Side-chain substitutions in an antibody against a Bacillus CDI immunity protein

A tyrosine on a helix, flanked on both sides by aspartates, marks the binding site on this target, a CDI immunity protein domain-containing protein from Bacillus.

Target sequence: MIELINVNDLITPEHLPIKNLLDSSLMCNSFKWVLENVSDGNGCGLDYSGGFTFWSDLDDYDKAFYEEEFTGVEVDYRDSQVVIDYETIYKYFQIAVSNYLKTSPNEKEGVYQLLSKMKEAFGL

Starting antibody Fv: VH: EVQLVESGAEVKKPGSSVKVSCKASGYTFTDSWIHWVRQAPGQGLEWMGGIDLENGKTYYAQKFQGRVTITADESTSTAYMELSSLRSEDTAVYYCARTDLEHGFALDVWGQGTTVTVSS VL: QSALTQPASVSGSLGQSVTISCTGTSSNIGSKRYGSWYQQHPGKAPNLMIYEDKRASGVSNRFSGSKSGNTASLTISGLQAEDEADYYCSSRIPGGFLVFGGGTKLTVL

The predicted pose of the binder on its target:
């Protein structure tokens, strides 16, 4: 199976959830949909796997379960979760897009536009 | 009295689109989420997506990616769900439902349901 | 398929108690985010019964919800004929989503 993120690309082992989630999105033919949502600063979920959550996705009720507002994106995969800062998330998506394009080269312009939108949404 | 009233039943051909409306009354529309949940004949409930009416952000189930669009008109207190590229398996009852802060993420008020039949 | 697992059916006799389970993961049921329970009679919209550990307005105290680990439970005591219905659990999952269990048909004997 093609991997969007290799384990050696992870800055820390604690970021394993984003590798598993992005690889799962490829297996489900949903990576571009994930890229579209995250580039808008919107959370999205993958059935039975997990998802991406921005602080702005939470209503006041959800926020009560957090000790404080997190900066970055909460990444959940099954029983694991981690908050990853915006710059590091963006780097992982750059890697994922690079690997995605190895088998989908005709989508290059579209996915690079989405990466540029993500960079702006993240304030980078 | 808090109410969600949906538009009437629809009969559609494969490949077409349907847009269901959900008019809210009896509460402050923008203090809530509206969710769309469908139920095929003899099947369970299936969440399609939702809209946070405070900020206009939309969220969609992976299964419906690219086919469902949720919008709202604050001036009429009405939410809309449009499902495109209809197939026979999209035959279902389509419910809108509300979440507010007092009930957390629970769906405390439901519309009566809109039957959409897709037949060739 | 559903991220929340419910038994397909349960049954109980009038006056007895039944418990319907809903098993998820630490990211939904097992987190601090409680599930909710809905009752649906044939041909009707679902009705909210339990949210978190609270009963919705007008719901009989025969209905109660609980959670242990990754499993939420709906308990119905003093079963009555009108309790015969389909029951769904639901939870919020990361990324702003709601999810439903597959549903449980309760038969009152």

Numbering is sequential along each chain. Antibody residues are prefixed VH or VL, and unprefixed residues belong to the target. All structures and binding changes come from a model's assessment of each variant's interface, not from measurement.

At the start, VH Lys57 and VH Tyr59 engage Asp57, VL Arg92 pairs with Asp59 and Asp62, and the backbone of VL Gly95 hydrogen-bonds to Thr53. Each variant is compared with the parent sequence, the best design so far.

Variant 1. VL Y34R/F97Q is predicted to bind better than the parent sequence. In CDR-L3, VL Phe97 lies against Cys44 and Gly45, whereas glutamine only grazes them and Trp33. Neither side chain at VL 34, in CDR-L1, makes a steady contact at this stage, so the contacts do not explain the gain. Both substitutions are kept.

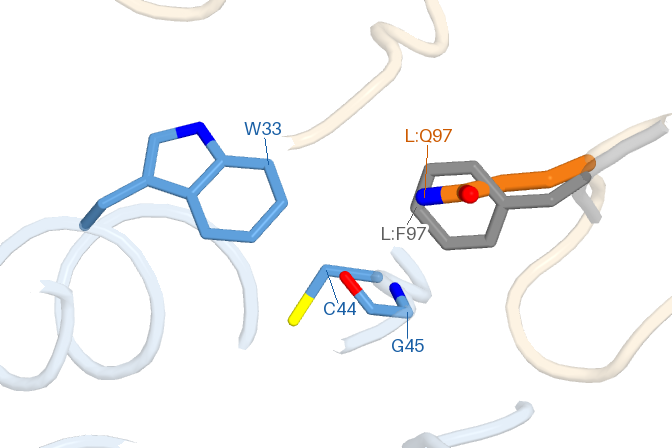
VL F97Q is shown near Trp33, Cys44 and Gly45, with the old side chain gray, the new one orange and target residues blue. The close-ups each come from a single predicted structure, whose polar contacts are dashed; the text follows the consensus of the predictions, so the two can differ.

Variant 2. The sequence containing VL G96K is predicted to bind about as tightly as its parent. The CDR-L3 lysine rests on Asp57, which glycine only brushes, but VH Lys57 loses its salt bridge to Asp57 and its hydrogen bonds to Gly41 and Ser56. Gains and losses may cancel, and the parent sequence stands.

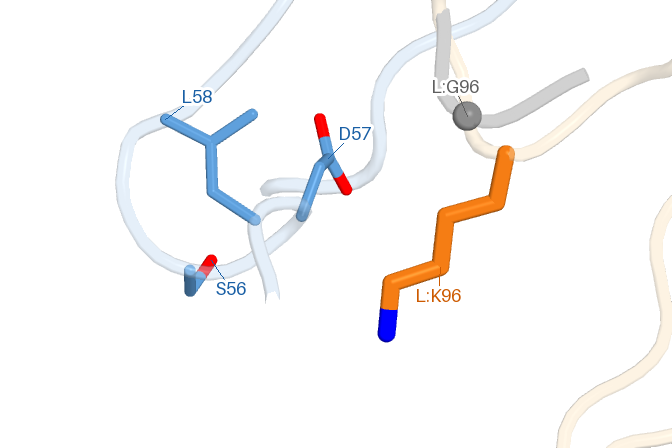
VL G96K is shown with target Ser56, Asp57 and Leu58.

Variant 3. Following VL G95F, predicted binding is greatly reduced. The glycine brings the CDR-L3 backbone up to Thr53, on a target strand, where a bulky ring may fit poorly. The variant cannot be placed reliably, so its contacts are unknown. Glycine stays.

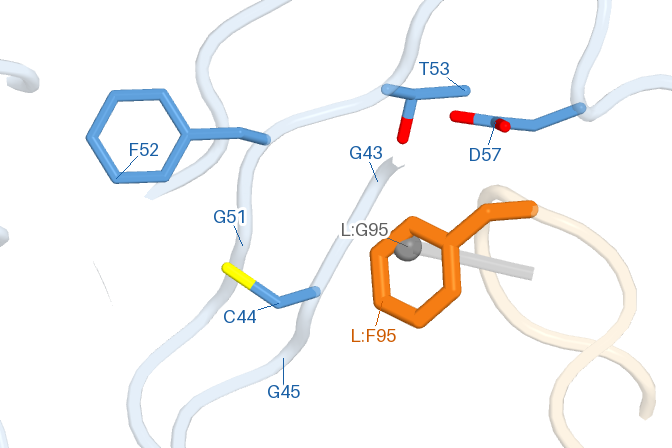
VL G95F is laid onto the earlier pose, beside target Gly43, Cys44, Gly45, Gly51, Phe52, Thr53 and Asp57.

Variant 4. With VH F105Y/VL G35I in place, predicted binding rises. In CDR-H3, phenylalanine hardly reaches Asp59, while tyrosine packs against Asp59 and Tyr61; its hydroxyl may suit these polar surroundings. VL 35 makes no steady contact either way, but nearby VL Lys32 gains bonds to Glu74 and Gln81, and VL Arg33 pairs with Asp76. Credit cannot be divided, and both substitutions are kept.

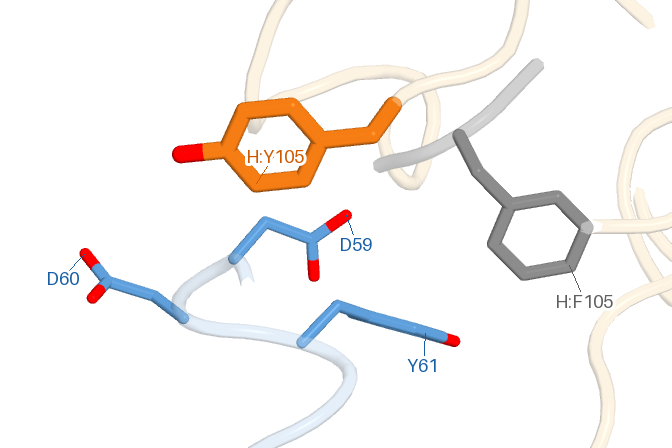
VH F105Y is shown with target Asp59, Asp60 and Tyr61.

Variant 5. Against the parent sequence, VL R92Y is predicted to bind worse. The CDR-L3 arginine forms salt bridges with Asp59 and Asp62 and a hydrogen bond to the Asp57 backbone. Neutral tyrosine merely skims Asp57 and Asp62, suggesting that this acidic patch needs a countercharge. Arginine stays.

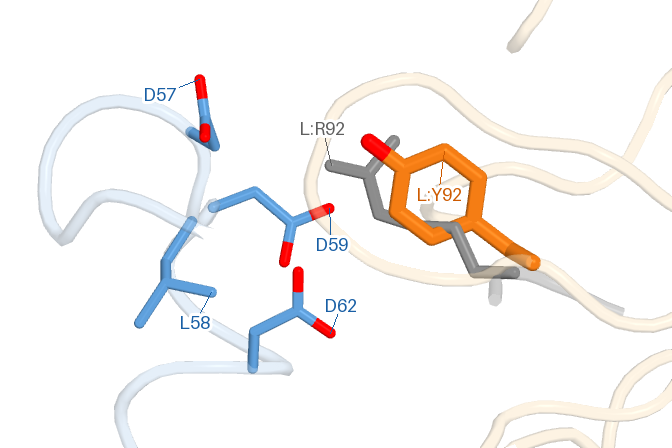
VL R92Y is shown with target Asp57, Leu58, Asp59 and Asp62.

Variant 6. The sequence containing VL G30W/K32G is predicted to bind more tightly. Removing the CDR-L1 lysine gives up packing against Phe65, a salt bridge to Glu74 and a hydrogen bond to Gln81, and the tryptophan has no steady partner in this structure. The contacts leave the improvement unexplained. Both substitutions are carried forward.

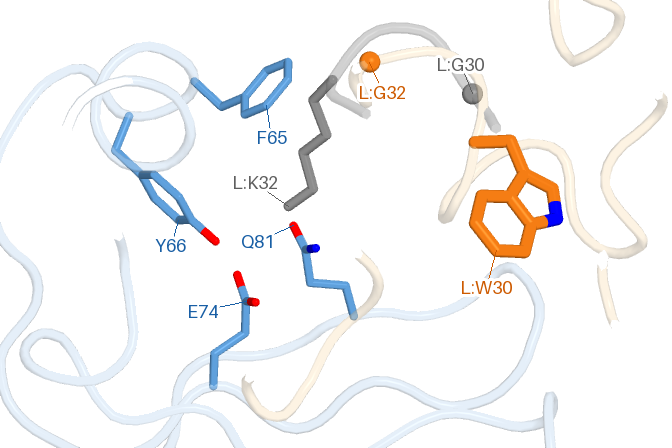
VL G30W/K32G is shown with target Phe65, Tyr66, Glu74 and Gln81.

Variant 7. Following VH Y59I/VL G95Y, predicted binding is sharply reduced. In CDR-H2, isoleucine loses the packing and hydrogen bond that VH Tyr59 offers Asp57. VL Tyr95 keeps the backbone bond to Thr53 and adds packing against Gly45, Gly50, Gly51 and Asp76, but added contact need not be favorable. Either substitution could be responsible, and neither is kept.

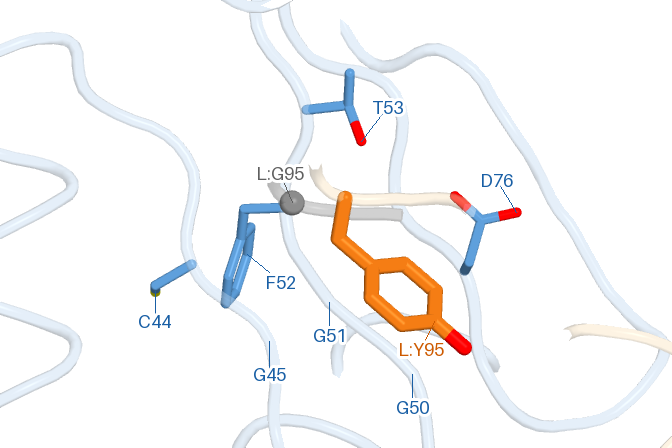
VL G95Y is shown with target Cys44, Gly45, Gly50 to Thr53, and Asp76.

Variant 8. With VL G32K/R34T in place, predicted binding falls steeply. In the parent sequence, VL Arg34 now forms salt bridges with Asp59 and Asp62 and leans on Tyr61. Threonine, short and uncharged, contacts only Phe65, and the restored lysine just grazes Phe65 and Gln81. Lost charge pairing is the likely cause, and the variant is discarded.

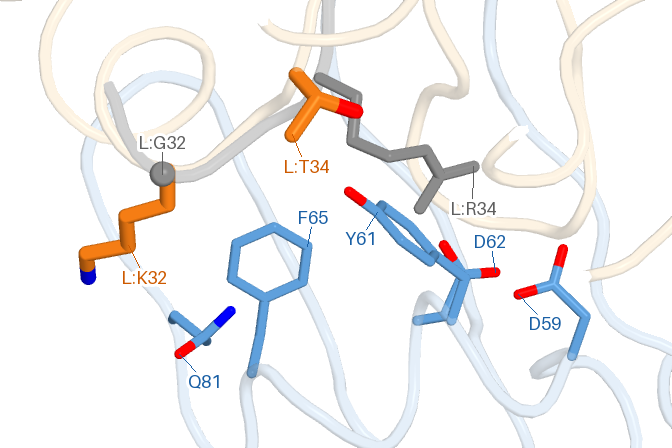
VL G32K/R34T is shown with target Asp59, Tyr61, Asp62, Phe65 and Gln81.

Variant 9. VH L107M is predicted to bind better than the parent sequence. Neither side chain at this CDR-H3 position steadily touches the target. However, VL Ile93 gains packing against Tyr48, and VL Pro94 against Gly50 and Gly51, so the flexible methionine may act indirectly by letting CDR-L3 settle differently. It is kept.

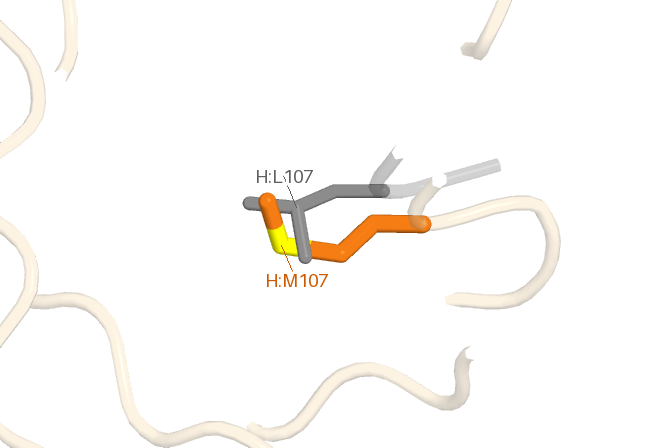
VH L107M is shown, with no target residue near enough to draw.

Variant 10. The sequence containing VH G104R/VL R34P is predicted to bind more loosely. Proline preserves contact with Tyr61 and Phe65 but cannot pair with Asp59 and Asp62. The new CDR-H3 arginine lies against Tyr61 without replacing those salt bridges, which suggests that the placement of a charge matters. Neither substitution is kept.

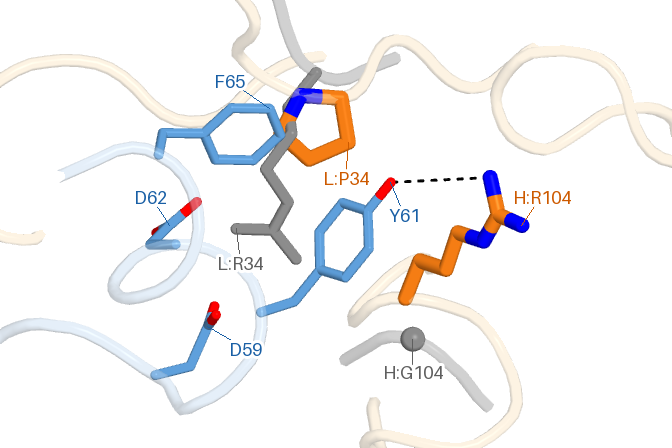
VH G104R/VL R34P is shown with target Asp59, Tyr61, Asp62 and Phe65.

Variant 11. Following VH D52S, predicted binding is essentially unaltered. The CDR-H2 aspartate only brushes Ser56 and serine makes no steady contact, while VH Asn55 gains a hydrogen bond to the Ser56 backbone. The position appears peripheral, and the parent sequence stands.

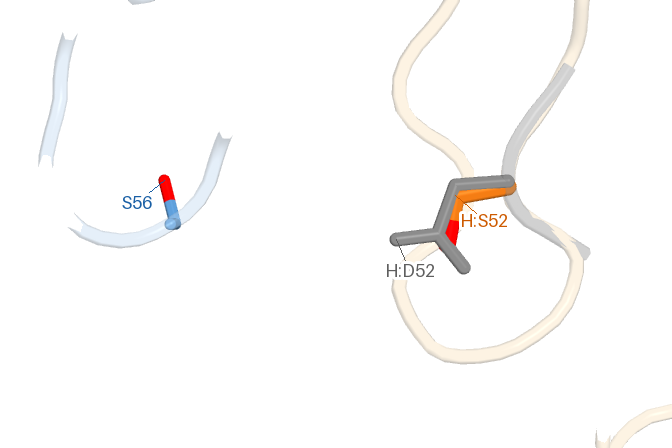
VH D52S is shown with target Ser56.

Variant 12. With VL W30I/Q97S in place, predicted binding falls. VL Trp30 by now rests against Leu58 and Asp62, contacts that the smaller isoleucine lacks. Glutamine and serine at VL 97 are both marginal to the interface, so loss of the broad ring is the likelier cause, although it is not tested alone. The variant is dropped.

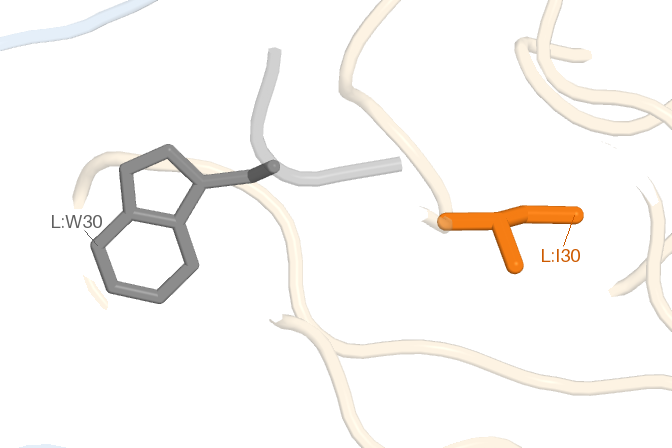
VL W30I is shown with the old binder laid onto the new pose and no target residue near enough to draw.

Variant 13. Against the parent sequence, VH Y105T/VL G95Y is predicted to bind far worse. Threonine gives up the packing of VH Tyr105 against Asp59 and Tyr61. VL Tyr95 again keeps the Thr53 bond and spreads over the neighboring strands. The effects cannot be separated, but a ring at VL 95 once more accompanies a large loss. Neither substitution is kept.

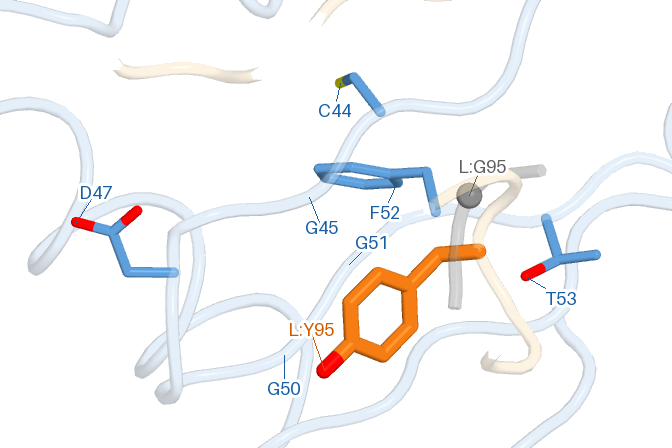
VL G95Y is shown with target Cys44, Gly45, Asp47 and Gly50 to Thr53.

Variant 14. The sequence containing VH N55R/VL R34G is predicted to bind more loosely. Glycine forfeits the salt bridges and aromatic contacts of VL Arg34. In CDR-H2, where asparagine only skims Ser56, arginine reaches Asp59 and the Leu58 backbone but approaches Lys63, which may repel it. The parent sequence stands.

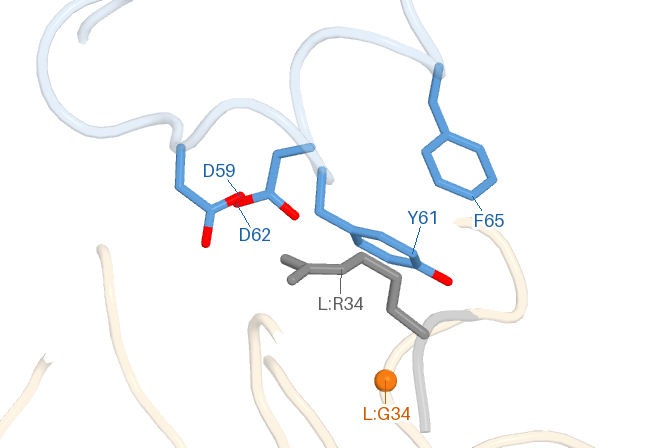
VL R34G is shown with target Asp59, Tyr61, Asp62 and Phe65.

Variant 15. Following VL G96V/Q97P, predicted binding is greatly reduced. Valine gains packing against Asp57 and proline scarcely meets Gly45, while VL Arg92 loses its hydrogen bond to the Asp57 backbone. Both new residues restrict backbone geometry and may distort CDR-L3. Neither is kept.

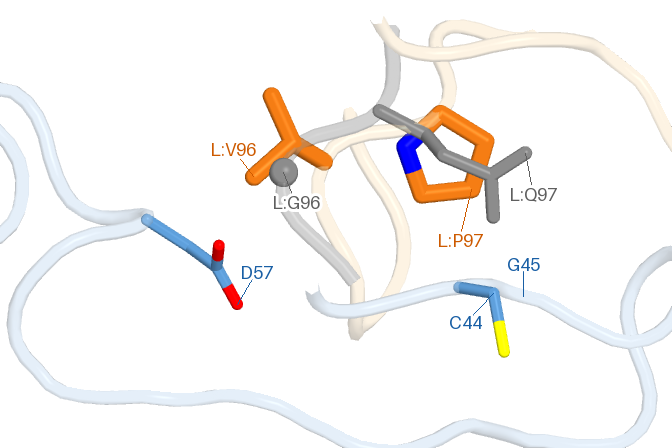
VL G96V/Q97P is shown with target Cys44, Gly45 and Asp57.

Variant 16. With VH Y59E/VL S27N in place, predicted binding falls sharply. VH Tyr59 lies against Gly43 and Asp57 and hydrogen-bonds to the latter, whereas VL Ser27 makes only glancing contacts from CDR-L1. No reliable structure emerges for the variant, so repulsion between glutamate and Asp57 is only a plausible inference. The variant is discarded.

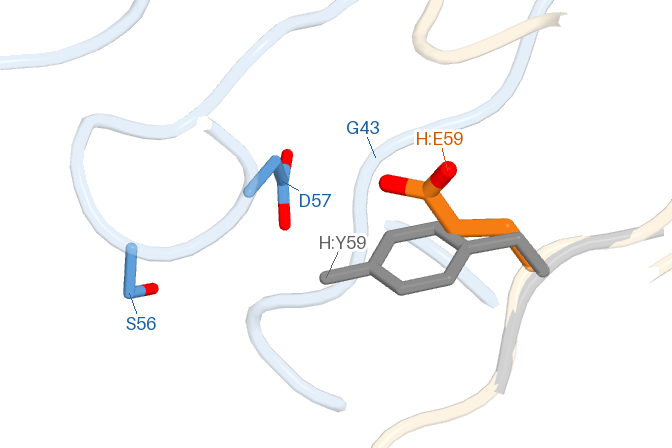
VH Y59E is laid onto the earlier pose, beside target Gly43, Ser56 and Asp57.

Variant 17. VH Y105K/VL N28Q is predicted to bind far worse than the parent sequence. Lysine touches Asp59 without forming a salt bridge and loses Tyr61. The CDR-L1 glutamine gains contact with Asp79 and the Ser80 backbone, perhaps too little to offset the missing ring. Neither substitution is kept.

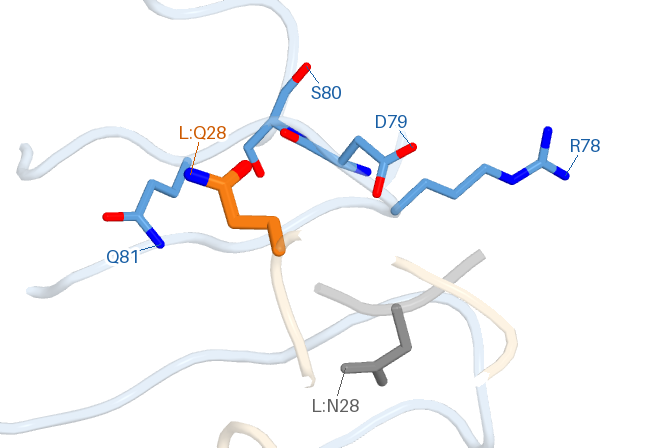
VL N28Q is shown with the old binder laid onto the new pose, beside target Arg78, Asp79, Ser80 and Gln81.

The best design is variant 9, which carries VH F105Y/L107M and VL G30W/K32G/Y34R/G35I/F97Q. It is predicted to bind far better than the starting antibody, and its interface is modelled with confidence.

Final sequence: VH: EVQLVESGAEVKKPGSSVKVSCKASGYTFTDSWIHWVRQAPGQGLEWMGGIDLENGKTYYAQKFQGRVTITADESTSTAYMELSSLRSEDTAVYYCARTDLEHGYAMDVWGQGTTVTVSS VL: QSALTQPASVSGSLGQSVTISCTGTSSNIWSGRRISWYQQHPGKAPNLMIYEDKRASGVSNRFSGSKSGNTASLTISGLQAEDEADYYCSSRIPGGQLVFGGGTKLTVL

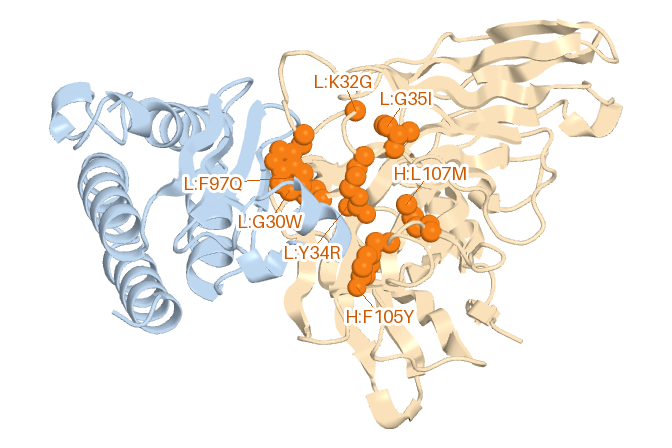
The final complex is shown with the target pale blue, the antibody pale orange and side chains that differ from the start as orange spheres.

The predictions favor a binder that meets the target's acidic, aromatic patch with well-placed charges and rings. Arginines at VL 34 and VL 92 pair with Asp59 and Asp62, tyrosine at VH 105 covers Asp59 and Tyr61, and tryptophan at VL 30 reaches Leu58. VH Tyr59 and VH Lys57 hold Asp57, glycine at VL 95 sits against Thr53, and methionine at VH 107 appears to help from outside the interface. Of these preferences, only those at VL 92, VL 95 and VH 107 rest on single substitutions.

The predictions disfavor removing either arginine or placing an aromatic ring at VL 95. On the weaker evidence of paired substitutions, they also argue against stiffening VL 96 and VL 97, or trading the rings at VH 59, VH 105 and VL 30 for smaller or charged side chains.